# Nanobody variants against a ribbon-helix-helix protein

The target was a ribbon-helix-helix domain-containing protein from Ignavibacteriota, possibly just one domain of it.

Target sequence: MIKKIITTVLDPEVKDKLYKYSQENYIPAGKIVANSINEFNNSIKTNRDYKLKFNDFDRIKTETFNCSITEDLFKIVVELSTNLGISKRLLLREIITDFVTQKL

Starting nanobody, numbered sequentially along the chain: QVQLQESGGGLVQPGGSLRLSCAASGDLSIYKVVGWYRQAPGHQRELVAVKLGGSLSGYTESVKGRFTISRDNARKMVYLQMNSLKPEDTAVYYCNAANKLDDSGRPGPDSYWGQGTQVTVSS

Predicted structure:
Amino acid sequence: MIKKIITTVLDPEVKDKLYKYSQENYIPAGKIVANSINEFNNSIKTNRDYKLKFNDFDRIKTETFNCSITEDLFKIVVELSTNLGISKRLLLREIITDFVTQKL
Amino acid sequence: QVQLQESGGGLVQPGGSLRLSCAASGDLSIYKVVGWYRQAPGHQRELVAVKLGGSLSGYTESVKGRFTISRDNARKMVYLQMNSLKPEDTAVYYCNAANKLDDSGRPGPDSYWGQGTQVTVSS
């Protein structure tokens, strides 16, 4: 199986909520992230006005977050990053943050 | 090499609305990112809203649900609709066109700024 490690930063409370959800539901963190990427990618294709919240960088400390995703998902992240004009790290931060805060 | 000119600012009561416009001197469609930023006295310039590509909008938390960014490449315009205005929205608002955002959500080195338009919300 070919996996890629992705790295981004998350607000500590988002990271904690992600891992708590992972533990309580027996879902690996990488699967939660994979679901967030797939949902975002599908939304972009079908919704012209999908909204993300960007955190102001004057706010609280962020923490490094790593997980494994499939190579196919990694290629999707690269393509989205390029087409949208934002870095992979920022894109992943916003996708994961939105998913954790809105769906979990 | 695009010049941006903001307009539509002014004085408004709390709860009011304003629509900011940003006119570009050239082809706006070559910029993947357009955005609105604001700076209040004694504060650093902060992100308000961005439009990424053709389909994705991003907003700072304090304006979510109240502000809407749009772009019209045919008219070479970027807009910011501001509803339910609050005194803390008082600032100079700047338009930006960029090829990409960095990891901090700030425009990259090939970005262009307007001169700003003042928005004042007071009772």

Every structure and every statement about binding here comes from computational prediction, not from measurement.

Variant 1. L56D+G58F changed CDR2, where L56 had nestled among the target's F40, Y50, L52 and L84, and G58 had grazed target L52 and F54. The pair was expected to hurt, and the starting design remained the baseline. F58 lay against target L52 and F54, but D56 reached only target I44, and binder S57 lost its backbone hydrogen bonds to target Y50 and L52. A charge on a hydrophobic patch was a plausible cause, though the swaps were not separated.

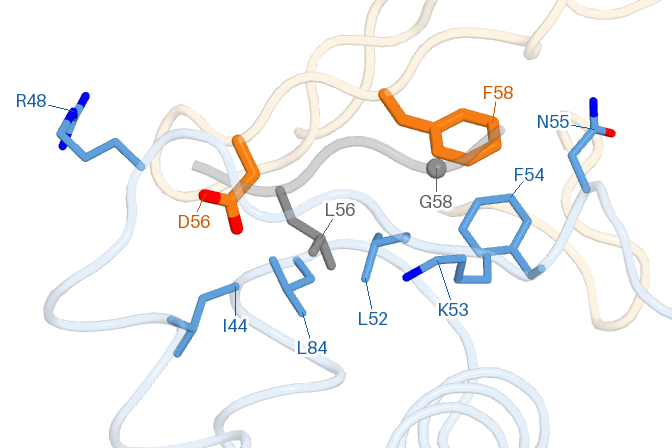
L56D+G58F near target I44, L52, F54 and L84, with old side chains in gray, new ones in orange and target residues in blue. In every panel, a dashed line is a polar contact in that particular model; a bond that most other predictions lack is treated as absent in the text.

Variant 2. L56I+R106Y altered the same leucine and a CDR3 arginine that had brushed target D58. Predicted affinity was about level, so the baseline stood. I56 met target F40, I44 and L84, while Y106 found no lasting partner. The patch seemed to accept another branched hydrophobic side chain, unless the swaps offset each other.

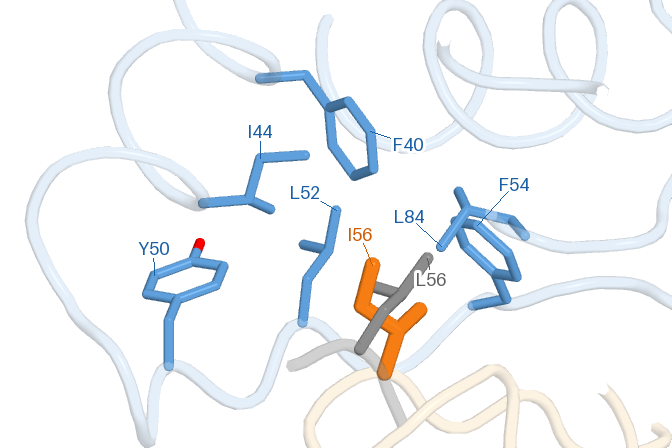
L56I with target F40, I44, Y50, L52, F54 and L84.

Variant 3. G108P replaced a CDR3 glycine that had no persistent contact with the target. It scored above the baseline in the prediction and was carried forward. P108 made no persistent contact either, and binder D103 drew away from target R89, so the contacts did not explain the gain. Proline restricts the backbone and may have steadied the loop in a useful shape.

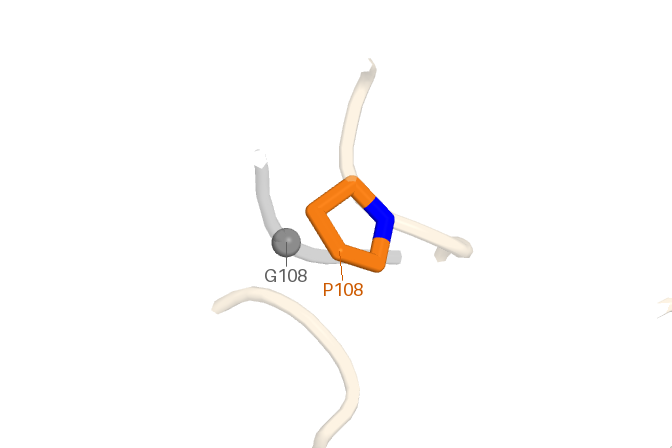
G108P, with no target residue close enough to be drawn.

Variant 4. Y59D+D102S changed a CDR2 tyrosine that in this baseline only skimmed target L52, and a CDR3 aspartate that skimmed target L90. Predicted affinity rose, and both swaps joined the baseline. D59 made a backbone hydrogen bond to F54 on the target's strand, while S102 lightly touched target F57 and L90. Binder K32 gained a hydrogen bond to the backbone of target T82, although binder R106 lost a salt bridge to target D58. Aspartate may have suited the lysine-flanked strand, but this variant alone could not divide the credit.

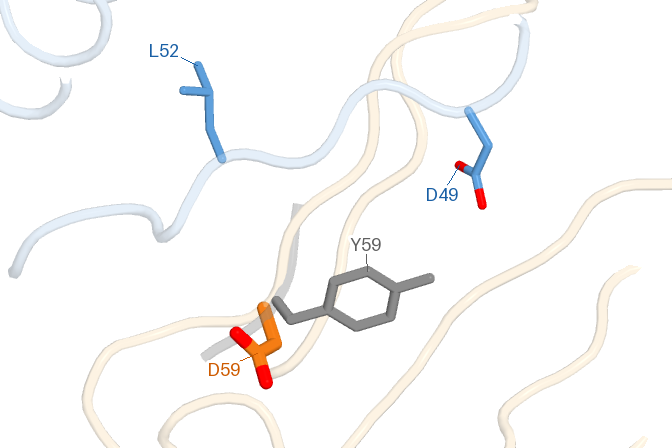
Y59D with target D49 and L52.

Variant 5. L56P removed the CDR2 leucine, by then surrounded by target F40, I44, Y50, L52 and L84. The result was expected to be a weaker binder and was dropped. P56 retained only I44 and L84. Binder S55 lost its backbone bond to target Y50, and binder K51 its salt bridge to target D49. Proline was probably too short to cover the patch, and its ring may have distorted the loop.

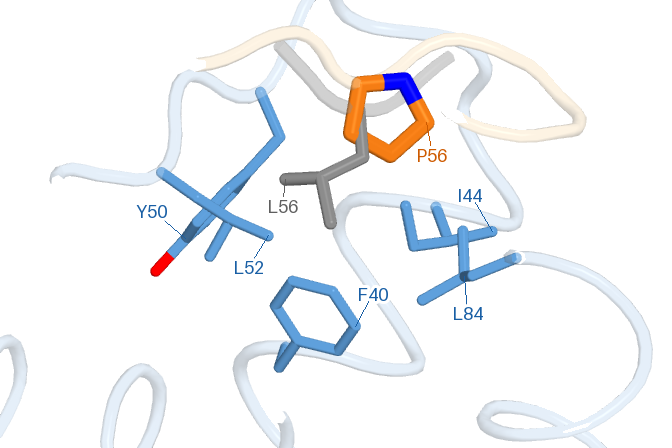
L56P with target F40, I44, Y50, L52 and L84.

Variant 6. S57D+D59G altered the stretch of CDR2 running along the target's strand. S57 had hydrogen-bonded to target D49 and to the backbone of Y50 and L52, and D59 to the backbone of target F54. Predicted affinity fell, leaving the baseline unchanged. D57 kept the L52 bond and leaned on target K51, but lost D49 and Y50. G59 still paired with the target's backbone, at L52 and F54. Repulsion between binder D57 and target D49, or the looseness and lost charge of glycine, could have been responsible.

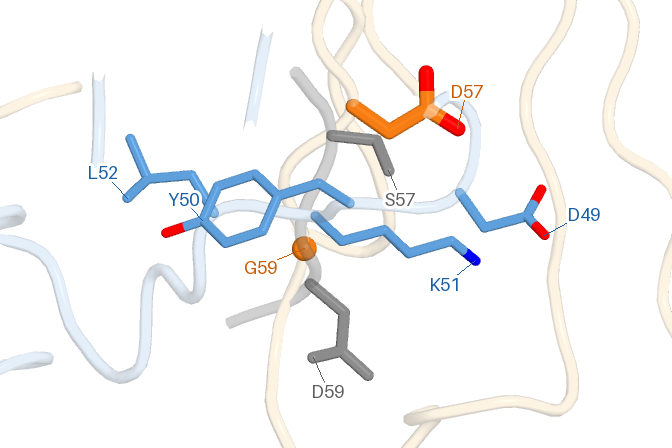
S57D+D59G with target D49, Y50, K51 and L52.

Variant 7. G105D added a side chain to a CDR3 glycine at the fringe of target F57. The swap was expected to hurt and was not kept. D105 touched F57 just as lightly, so the contacts offered no explanation. A negative charge near target D58 may have been unwelcome.

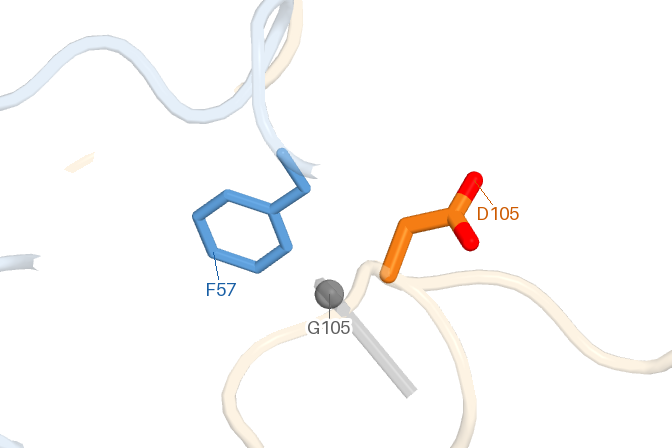
G105D beside target F57.

Variant 8. S55T+L101R changed CDR2 and CDR3 together. S55 had rested against target I44 and R48, with a backbone bond to Y50. L101 had covered target F57 and L90, with a backbone bond to G85. Predicted affinity fell sharply, and the pair was discarded. T55 reproduced the serine's contacts, whereas R101 kept G85 and L90 but lost F57. That pointed to a charged side chain in a hydrophobic spot as the likelier problem, though neither swap was tried alone.

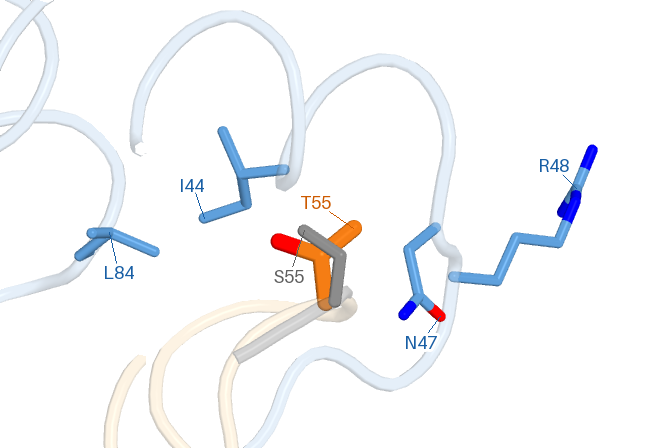
S55T with target I44, N47, R48 and L84.

Variant 9. V50W enlarged a CDR2 valine that had sat against target F54. The variant scored far below the baseline in the prediction and was set aside. The complex could not be modelled with confidence, so no new contacts could be read. Tryptophan was presumably too large for the space beside F54.

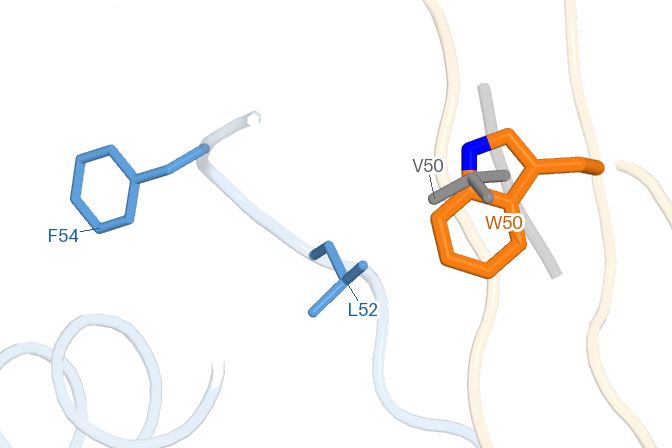
V50W with target L52 and F54.

Variant 10. D59Y restored the original CDR2 tyrosine in place of the aspartate bonded to the backbone of target F54. This was expected to be a much weaker binder, and D59 stayed. Y59 preserved that bond and lay against target K51, while binder S55 lost target I44 and binder K100 shifted from target S87 to G85. Since S102 was still present, the result suggested that Y59D had driven the gain in variant 4, perhaps through its smaller size or its charge.

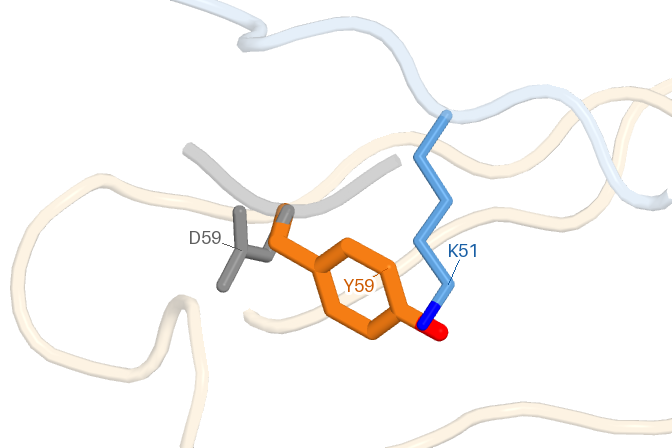
D59Y beside target K51.

Variant 11. S55W+S57Y put aromatic rings in place of CDR2 serines. S55 had contacted target I44, R48 and Y50, and S57 had hydrogen-bonded to target D49, Y50 and L52. Predicted affinity declined, so neither swap was kept. W55 touched only I44, and Y57 lay against target K51 while holding the L52 backbone bond. The rings may have crowded the loop, costing its bonds to D49 and Y50.

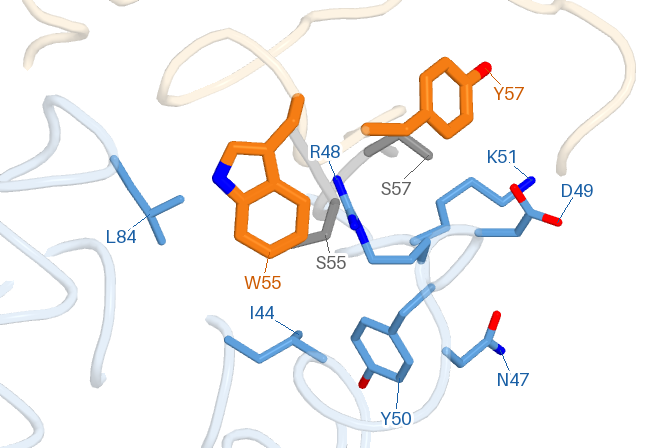
S55W+S57Y with target I44, R48, D49, Y50 and K51.

Variant 12. K32Y replaced the CDR1 lysine that had hydrogen-bonded to the backbone of target T82 and rested on G85. It was expected to hurt badly and was rejected. No reliable binding arrangement emerged. Lysine's flexible, positive tip suits the exposed carbonyls at the end of a helix, and a rigid, neutral tyrosine probably could not substitute.

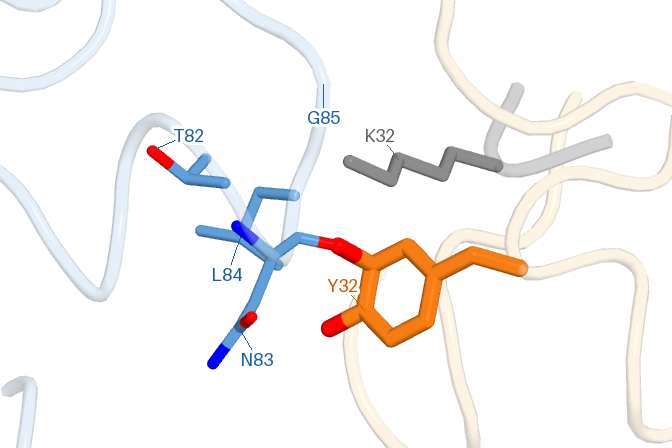
K32Y with target T82, N83, L84 and G85.

Variant 13. S55F changed only the CDR2 serine that touched target I44 and R48 and bonded to the backbone of Y50. Predicted affinity hardly moved, and the baseline was retained. F55 settled against target I44 and L84, giving up R48 and Y50, while binder D59 gained a salt bridge to target K51. Gains and losses may have cancelled, suggesting that the serine's contacts were replaceable.

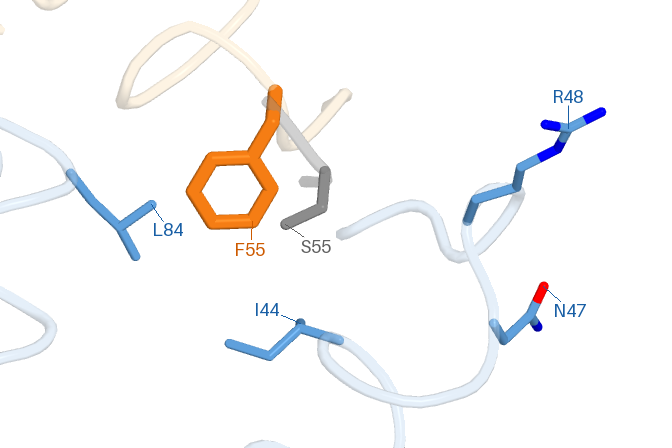
S55F with target I44, N47, R48 and L84.

Variant 14. S55D placed an acid at that same position beside target I44, R48 and Y50. The swap was expected to help, and it entered the baseline. D55 itself had no stable target contact. Binder D59 formed a salt bridge with target K51, and target L84 gained a backbone bond from binder G53 and a contact from binder K32. Losses included binder K51's salt bridge to target D49 and binder S57's bond to target Y50. The benefit was probably indirect, through a resettled CDR2. Neither the D59 bridge nor the G53 bond explained it alone, as each had appeared in variants that brought no gain.

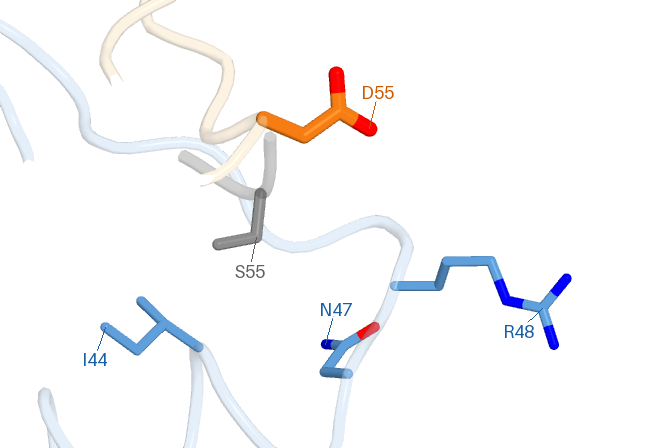
S55D with target I44, N47 and R48.

Variant 15. G105P stiffened the CDR3 glycine at the edge of target F57. It scored about even with the baseline in the prediction and was not adopted. P105 brushed target F57 and D58, and binder framework residue L47 came against target F54. Tolerance of proline suggested that the trouble with G105D lay more in aspartate's chemistry than in lost flexibility.

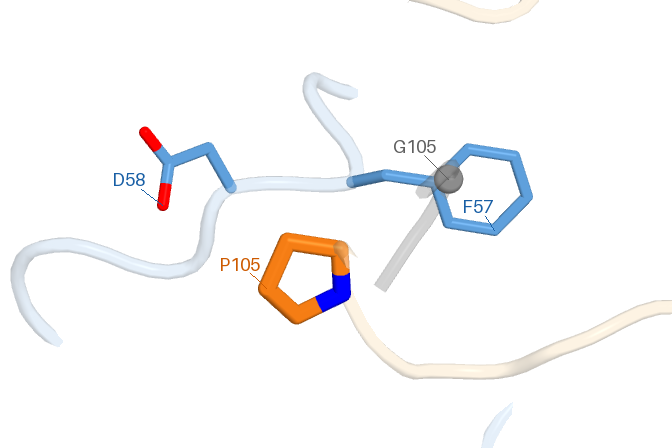
G105P with target F57 and D58, the old binder laid onto the new pose.

Variant 16. D59Y was tried again, now that D59 formed a salt bridge with target K51 and backbone bonds with target L52 and F54. Predicted affinity fell, and the aspartate was retained. Y59 kept only the L52 bond, and binder framework residues E61 and F67 lost their backbone-mediated bonds to target F54 and K51, respectively. Aspartate appeared to support the pairing along this whole stretch.

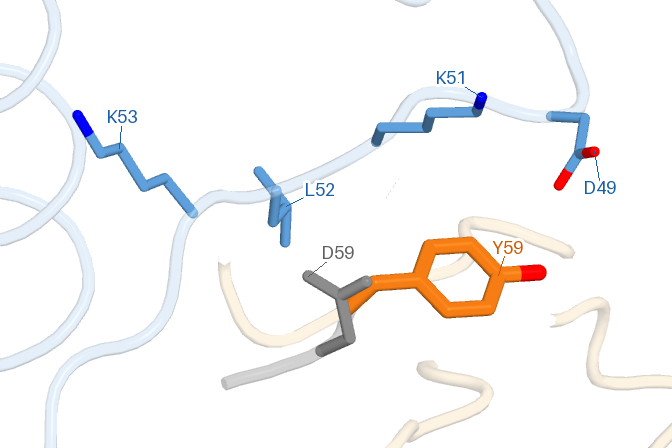
D59Y with target D49, K51, L52 and K53.

The best design overall was variant 14, carrying S55D+Y59D+D102S+G108P. It had a confidently modelled interface and was expected to be a much stronger binder than the start.

Final sequence: QVQLQESGGGLVQPGGSLRLSCAASGDLSIYKVVGWYRQAPGHQRELVAVKLGGDLSGDTESVKGRFTISRDNARKMVYLQMNSLKPEDTAVYYCNAANKLSDSGRPPPDSYWGQGTQVTVSS

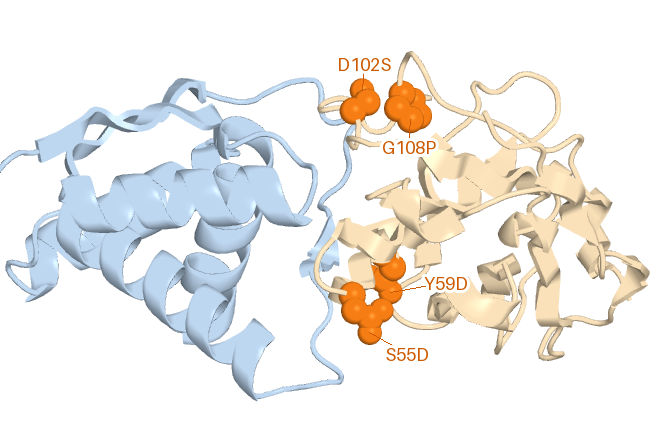
The whole final complex, with the target in pale blue, the binder in pale orange and side chains that differ from the start as orange spheres.

The predictions favored a binder that paired its backbone with the target's L52 to F54 strand through positions 57, 59 and 61, with acidic D59 and E61 meeting target K51 and K53. Aspartate over tyrosine at 59 was the best-supported choice. Hydrophobic side chains appeared to carry much of the rest: leucine or perhaps isoleucine at 56 for target F40, I44 and L84, and compact V50 together with L101 for target F54. Lysine was favored at 32, where it reached the helix end at target T82. Aspartate at 55 and proline at 108 were expected to help without steady contacts of their own.

The predictions argued against tryptophan at 50, tyrosine at 32 or 59, proline at 56 and aspartate at 105. Charge at 56 or 101, and replacing S57 with an acid or a ring, also looked unfavorable, though these were seen only in paired swaps.